# Antibody Fv substitutions against a ribonuclease P protein

The target was the ribonuclease P protein component of a Chloroflexota bacterium: MASNAPKYFANRRERTPFRSTGRTPFRSTKLCSVKRTWRLKKQADVQRVWQEGRAFAHPLVILRVRANGLAQSRAAVVAGKKLGNAVARNRAKRRLREALRPHFPQLPPGQDLVLIARNNVNNVPFAELTAAVQQVLTRAQLLES

The starting Fv, numbered sequentially along each chain, was: VH: QVQLVQSGAEVKKPGSSVKVSCKASGGNTDYNTFSWVRQAPGQGLEWMGWIDDIFGLKNYAQKFQGRVIITADESSNTAYMELNSLKSEDTAVYYCAKEENLEKSDNGVTDLPALDIWGQGTMVTVSS VL: DIVLTQTPLSLPVSLGDQASISCRSSQSLLHSDGNTYLHWYLQKPGQSPKLLIYKVSNRLSGVPDRFSGSGSGTDFTLKISRVEAEDLGVYFCSQNLQGNRYTFGAGTKLELK

All structures and outcomes here were computed, and none was tested experimentally.

## Trial 1: Heavy-chain T29W and L112K

Heavy-chain Thr29, in CDR-H1, hydrogen-bonded through its backbone to target Lys82. Leu112, in CDR-H3, paired backbones with target Ala55 and rested against Ala55 and Ala57. T29W and L112K together were predicted to shift binding unfavorably, so the starting design remained the incumbent, the best so far.

Trp29 kept the backbone bond, but Lys112 lost the pairing and only grazed the alanines. A charged side chain may suit that nonpolar patch poorly, although neither substitution was tried alone.

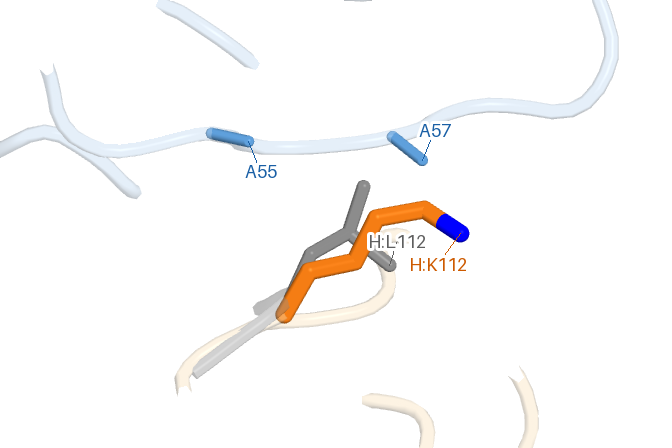
Heavy-chain L112K by target Ala55 and Ala57, with the old side chain gray, the new one orange and target residues blue. Dashes in these pictures mark polar contacts in a single prediction; the text goes by what most predictions agree on, which may be fewer bonds.

## Trial 2: Heavy-chain L57V

Heavy-chain Leu57, in CDR-H2, lay against Gln47 and Trp50 on a target helix. L57V was a predicted improvement and became the incumbent.

Valine kept those contacts and added target Gln51. Heavy-chain Asn59 and light-chain Asn100 gained hydrogen bonds to the helix backbone, although heavy-chain Glu99 lost its salt bridge to target Arg64. The shorter side chain may have let the helix settle closer.

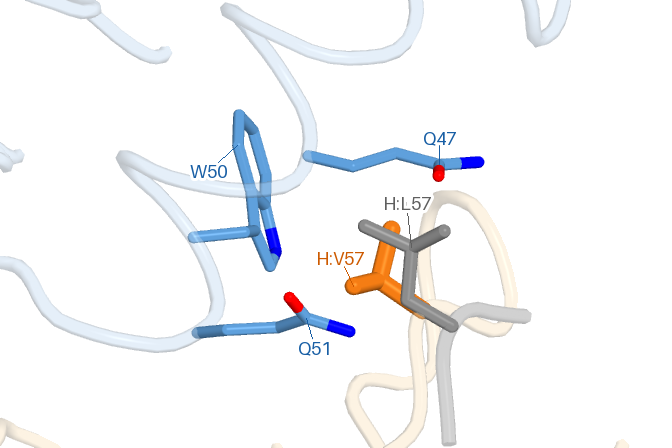
Heavy-chain L57V with target Gln47, Trp50 and Gln51.

## Trial 3: Heavy-chain T110G

Heavy-chain Thr110, in CDR-H3, formed a backbone hydrogen bond with Ala57 on a target strand. The computed outcome for T110G was a gain over the incumbent, and it was carried forward.

Glycine preserved that bond, and heavy-chain Glu103 gained a backbone hydrogen bond to target Arg139. Because position 110 bound through its main chain, removing the side chain probably cost little and may have eased the loop's fit.

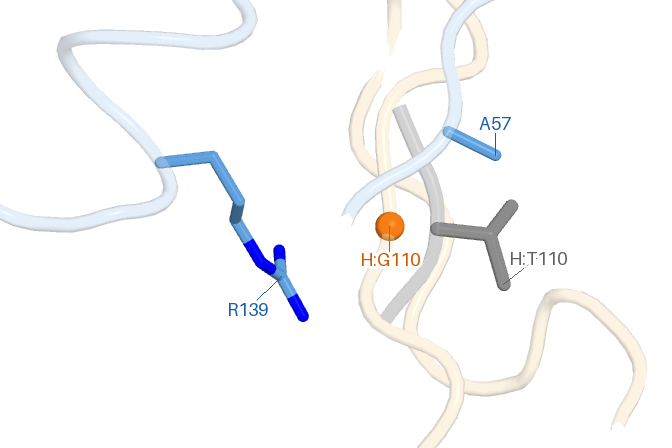
Heavy-chain T110G with target Ala57 and Arg139.

## Trial 4: Heavy-chain D30G

Heavy-chain Asp30, in CDR-H1, sat against a target loop, forming a salt bridge with Arg118 and a hydrogen bond to the Asn119 backbone. With D30G, the predicted result was a loss of binding, and the incumbent stood.

Glycine merely brushed target Lys82 and Asn119. Salt bridges from heavy-chain Asp53 to target Lys82 and from heavy-chain Glu103 to target Arg139 also disappeared. The carboxylate had probably anchored CDR-H1 to this basic surface.

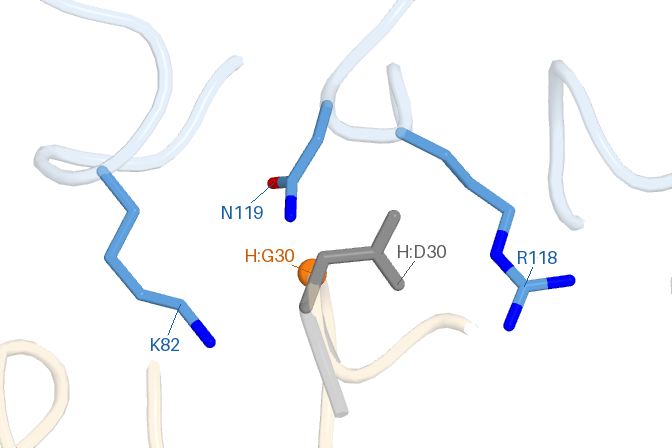
Heavy-chain D30G with target Lys82, Arg118 and Asn119.

## Trial 5: Heavy-chain G110F and light-chain N100E

Heavy-chain Gly110 paired with the target Ala57 backbone. Light-chain Asn100, in CDR-L3, hydrogen-bonded to target Arg64 and the backbone of Trp50 and Gln51. Once G110F and N100E were made, the binder was expected to grip far more loosely than the incumbent, and the pair was dropped.

Phe110 kept the pairing, but heavy-chain Glu103 lost its bonds to target Arg139. Light-chain Glu100 formed a salt bridge with target Arg64 while giving up the helix backbone. Crowding by the ring, loss of asparagine's hydrogen-bond donor, or both could have been responsible.

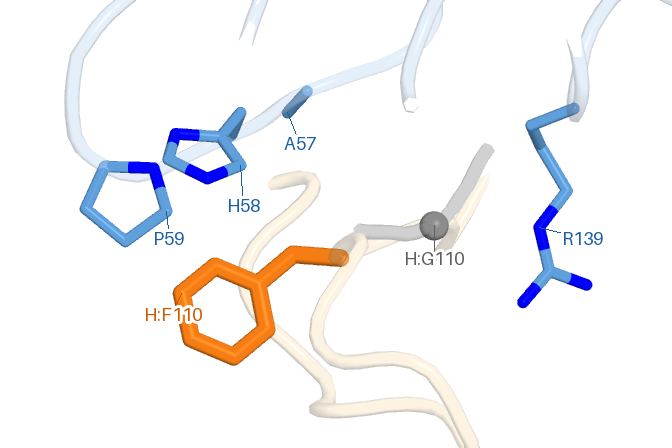
Heavy-chain G110F with target Ala57, His58, Pro59 and Arg139.

## Trial 6: Heavy-chain N59P and N101R

Heavy-chain Asn59, in CDR-H2, touched and hydrogen-bonded to target Gln51, while Asn101, in CDR-H3, leaned on target Ala57. The N59P and N101R variant showed greatly reduced predicted binding and was discarded.

Neither new residue held a lasting contact, and heavy-chain Lys58 lost its backbone bond to target Gln51. Proline cannot donate a hydrogen bond and may have distorted CDR-H2, while arginine added positive charge near a basic target. Their shares of the loss were unresolved.

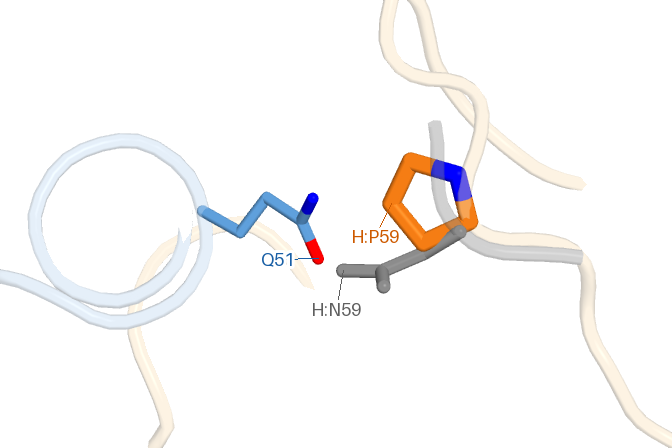
Heavy-chain N59P with target Gln51.

## Trial 7: Heavy-chain V109W

Heavy-chain Val109, in CDR-H3, nestled among target His58, Gln135, Val136 and Arg139. Placed in the incumbent, V109W left predicted binding about where it was and was not kept.

Tryptophan lay against target Pro59 instead and bonded to Arg139 through its backbone, while heavy-chain Leu102 reached target Ala57 and His58. The new contacts apparently offset those surrendered.

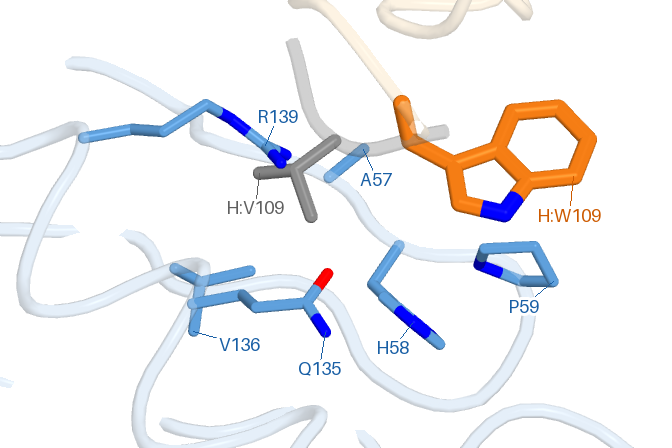
Heavy-chain V109W with target His58, Pro59, Gln135, Val136 and Arg139.

## Trial 8: Heavy-chain N101K

Heavy-chain Asn101 rested on target Ala57. N101K was a predicted regression from the incumbent and was set aside.

Lysine found no stable partner, and heavy-chain Glu103 lost its backbone bond to target Arg139. Light-chain Asp33 gained a salt bridge to target Arg54, evidently without compensating. Arginine had also lost contact at position 101, suggesting that long, positive side chains fitted poorly there.

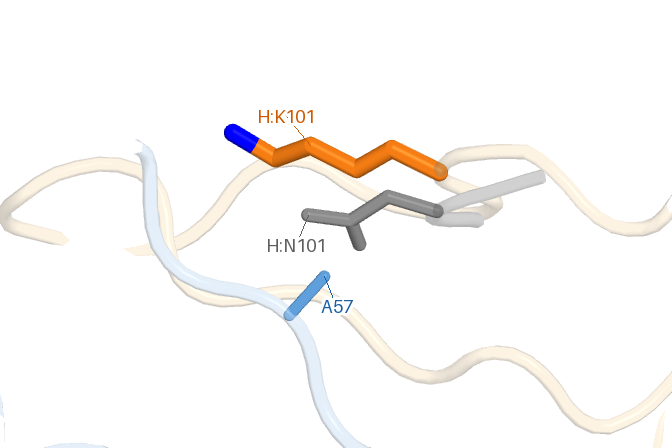
Heavy-chain N101K with target Ala57.

## Trial 9: Light-chain N96T and Q98R

In CDR-L3, light-chain Asn96 made a backbone hydrogen bond to target Arg54, and Gln98 skimmed target Gln51, Glu52 and Arg54. The computed outcome for N96T with Q98R was a wash, leaving the incumbent in place.

Thr96 lost the bond, and Arg98 stayed peripheral, forming no salt bridge with target Glu52. Light-chain Asp33 picked up one with target Arg54, which may have balanced the loss.

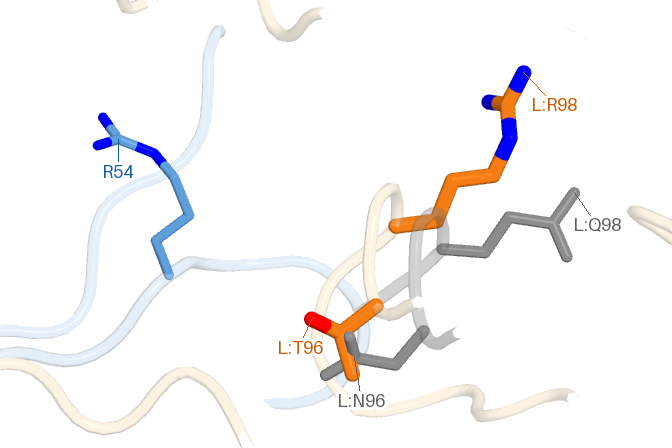
Light-chain Q98R and N96T with target Arg54.

## Trial 10: Heavy-chain N107S

Heavy-chain Asn107, in CDR-H3, touched and hydrogen-bonded to Gln135 on a target helix. The modelled result of N107S was essentially no change in binding, so asparagine stayed.

Serine reproduced these interactions, suggesting that either small polar side chain could serve.

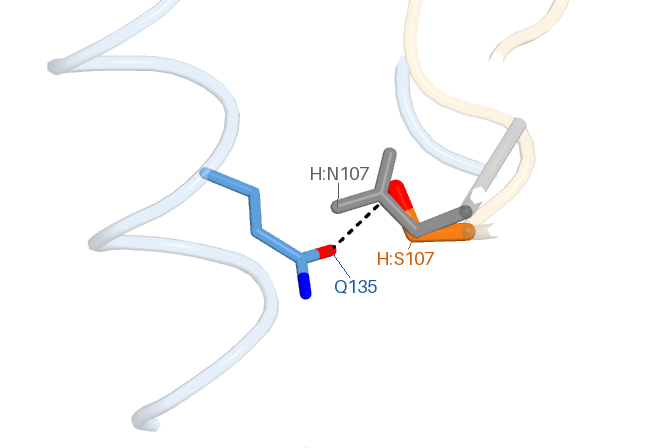
Heavy-chain N107S with target Gln135.

## Trial 11: Light-chain L97Y

Light-chain Leu97, in CDR-L3, hydrogen-bonded to target Arg54 through its backbone. With L97Y, the binder was expected to hold on about as tightly as the incumbent, which was retained.

Tyrosine kept the bond and added nothing, probably because the interaction did not involve the side chain.

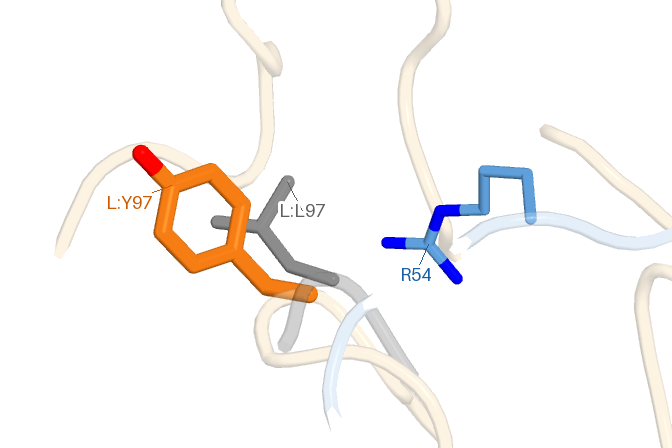
Light-chain L97Y with target Arg54.

## Trial 12: Heavy-chain F55Q and K58T

In CDR-H2, heavy-chain Phe55 lay against target Val46, Trp50 and Val78, and the Lys58 backbone hydrogen-bonded to target Gln51. The F55Q and K58T variant showed improved predicted binding and became the incumbent.

Gln55 still touched target Trp50 and Val78, and Thr58 kept the backbone bond. Heavy-chain Tyr31 and Asp52 lost hydrogen bonds to target Trp50, but Tyr31 regained one to target Arg64, and light-chain His31 met target Arg54. Removing a positive charge may have helped against this basic protein, but the contacts offered no clear explanation, and neither substitution could be credited alone.

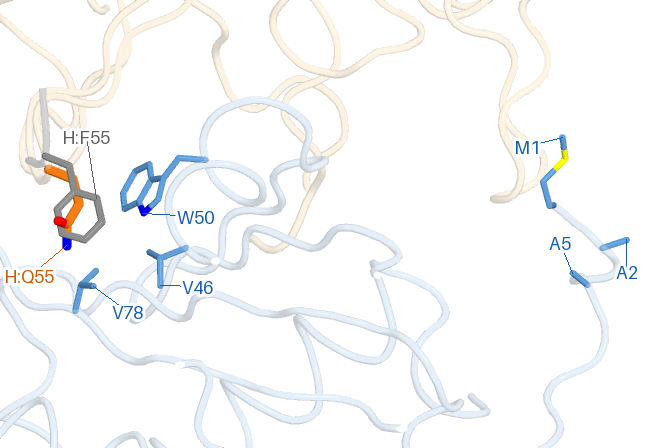
Heavy-chain F55Q with target Val46, Trp50 and Val78.

## Trial 13: Heavy-chain G108L

Heavy-chain Gly108, in CDR-H3, made only glancing contact with target Ala57, His58 and Pro59. G108L left predicted binding roughly level with the incumbent's and was not adopted.

Leucine settled against target Pro59, but heavy-chain Asn101, Glu103 and Asn107 lost contacts with target Ala57, Arg139 and Gln135, respectively. The added nonpolar contact seemed to come at its neighbors' expense.

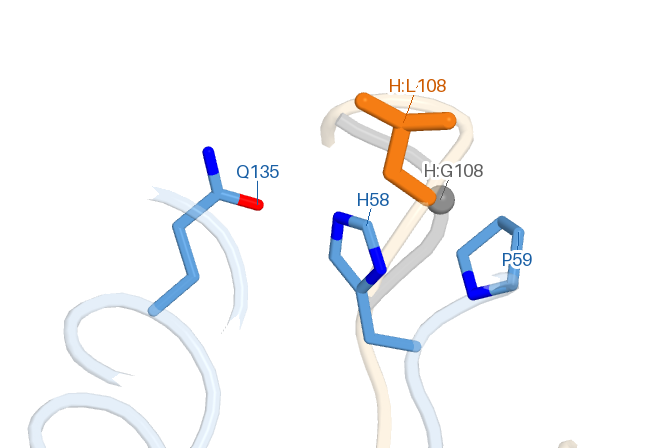
Heavy-chain G108L with target His58, Pro59 and Gln135.

## Trial 14: Heavy-chain V57D and light-chain G34T

Heavy-chain Val57 touched target Gln47, Trp50 and Gln51, whereas light-chain Gly34, in CDR-L1, had no regular partner. V57D with G34T was a predicted step back, and the incumbent stood.

Asp57 hydrogen-bonded to target Gln47 but left Trp50 and Gln51, and heavy-chain Asn59 lost its bond to the Gln51 backbone. Light-chain Thr34 only grazed target Gln141. Lost nonpolar contact at position 57 was the likelier cause, though it was not isolated.

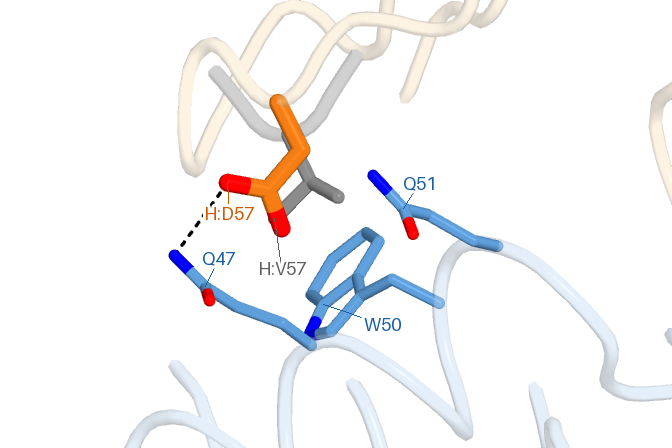
Heavy-chain V57D with target Gln47, Trp50 and Gln51.

## Trial 15: Heavy-chain D52I and V57I

In CDR-H2, heavy-chain Asp52 bordered target Trp50, and Val57 spanned target Gln47, Trp50 and Gln51. The computed outcome for D52I with V57I was a large loss, and neither was kept.

Both isoleucines touched target Trp50, but Ile57 no longer reached Gln51. Heavy-chain Trp50 shifted from target Trp50 to Gln51, and heavy-chain Asn59 lost its bond to the Gln51 backbone. Added bulk may have displaced the helix, or the lost negative charge may have mattered.

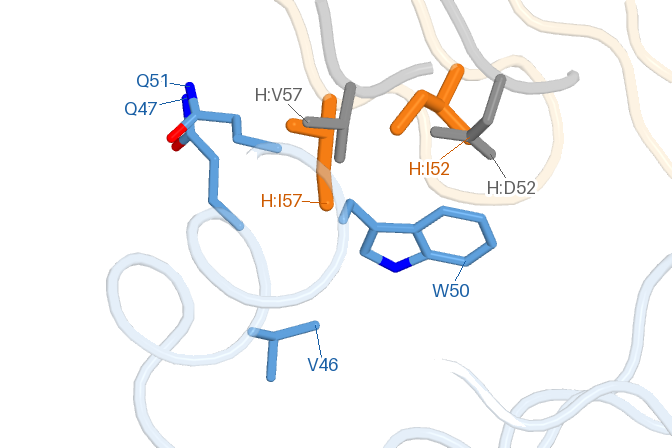
Heavy-chain V57I and D52I with target Val46, Gln47, Trp50 and Gln51.

## Trial 16: Light-chain G34D

Light-chain Gly34 had no persistent contact with the target. G34D brought no appreciable change in predicted binding, so glycine remained.

Aspartate likewise found no partner. An extra negative charge apparently offered little without a basic residue to pair with.

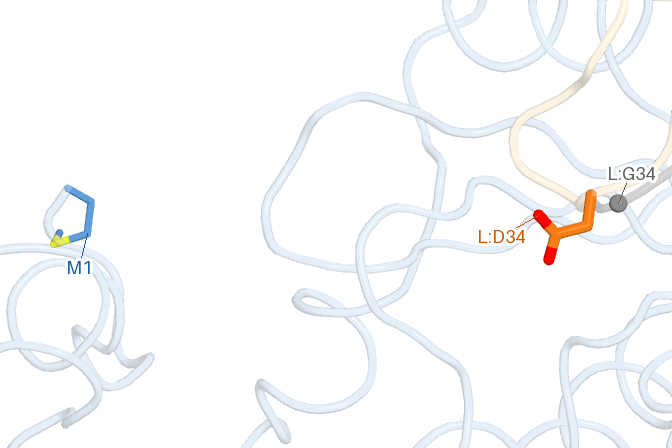
Light-chain G34D with target Met1.

## Trial 17: Light-chain H31W

Light-chain His31, in CDR-L1, lay against target Arg54. Once H31W was made, the expected grip was about as tight as the incumbent's, and histidine stayed.

Tryptophan only brushed target Arg54, while light-chain Leu97 regained its backbone bond to that residue. The larger ring seemed to offer no better fit.

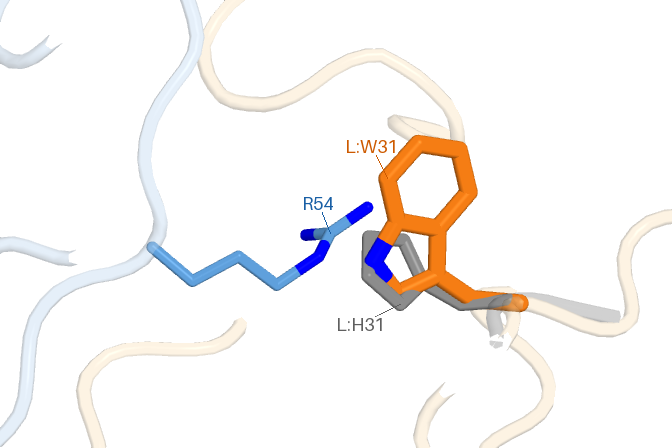
Light-chain H31W with target Arg54.

## The final design and what the target wants

The best design came from trial 12 and carried heavy-chain L57V, T110G, F55Q and K58T. It had a confidently modelled interface and far better predicted binding than the start.

Its sequence was: VH: QVQLVQSGAEVKKPGSSVKVSCKASGGNTDYNTFSWVRQAPGQGLEWMGWIDDIQGVTNYAQKFQGRVIITADESSNTAYMELNSLKSEDTAVYYCAKEENLEKSDNGVGDLPALDIWGQGTMVTVSS VL: DIVLTQTPLSLPVSLGDQASISCRSSQSLLHSDGNTYLHWYLQKPGQSPKLLIYKVSNRLSGVPDRFSGSGSGTDFTLKISRVEAEDLGVYFCSQNLQGNRYTFGAGTKLELK

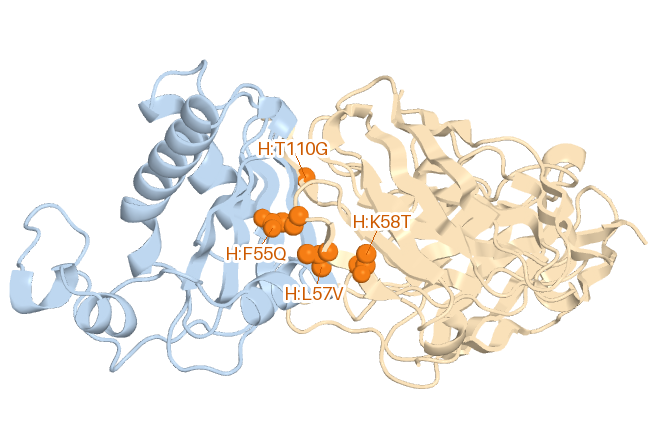
The final complex, with the target pale blue, the binder pale orange and side chains differing from the start as orange spheres.

Against the target helix bearing Gln47, Trp50 and Gln51, the predictions favored compact, nonpolar valine at heavy-chain 57, with heavy-chain Asn59 and light-chain Asn100 donating hydrogen bonds to the helix backbone. Heavy-chain Tyr31, Trp50, Asp52 and Gln55 surrounded the target's tryptophan, and Gln55 and Thr58 were favored as a pair.

Along the target strand at Ala55 and Ala57, the predictions favored backbone pairing from CDR-H3, with glycine at heavy-chain 110 and nonpolar leucine retained at 112. Around these sites, acidic side chains met basic ones: heavy-chain Asp30 with target Arg118, heavy-chain Glu103 and Asp111 with target Arg139, and light-chain Asp33 with target Arg54.

The predictions argued against removing heavy-chain Asp30, placing long positive residues at heavy-chain 101, or making combined changes that broke hydrogen bonds to the helix backbone. Extra bulk at heavy-chain 108 and 109 or light-chain 31 and 97 brought no predicted benefit. Overall, they favored modest side chains that preserved backbone hydrogen bonds, and negative charges with a specific partner on the target.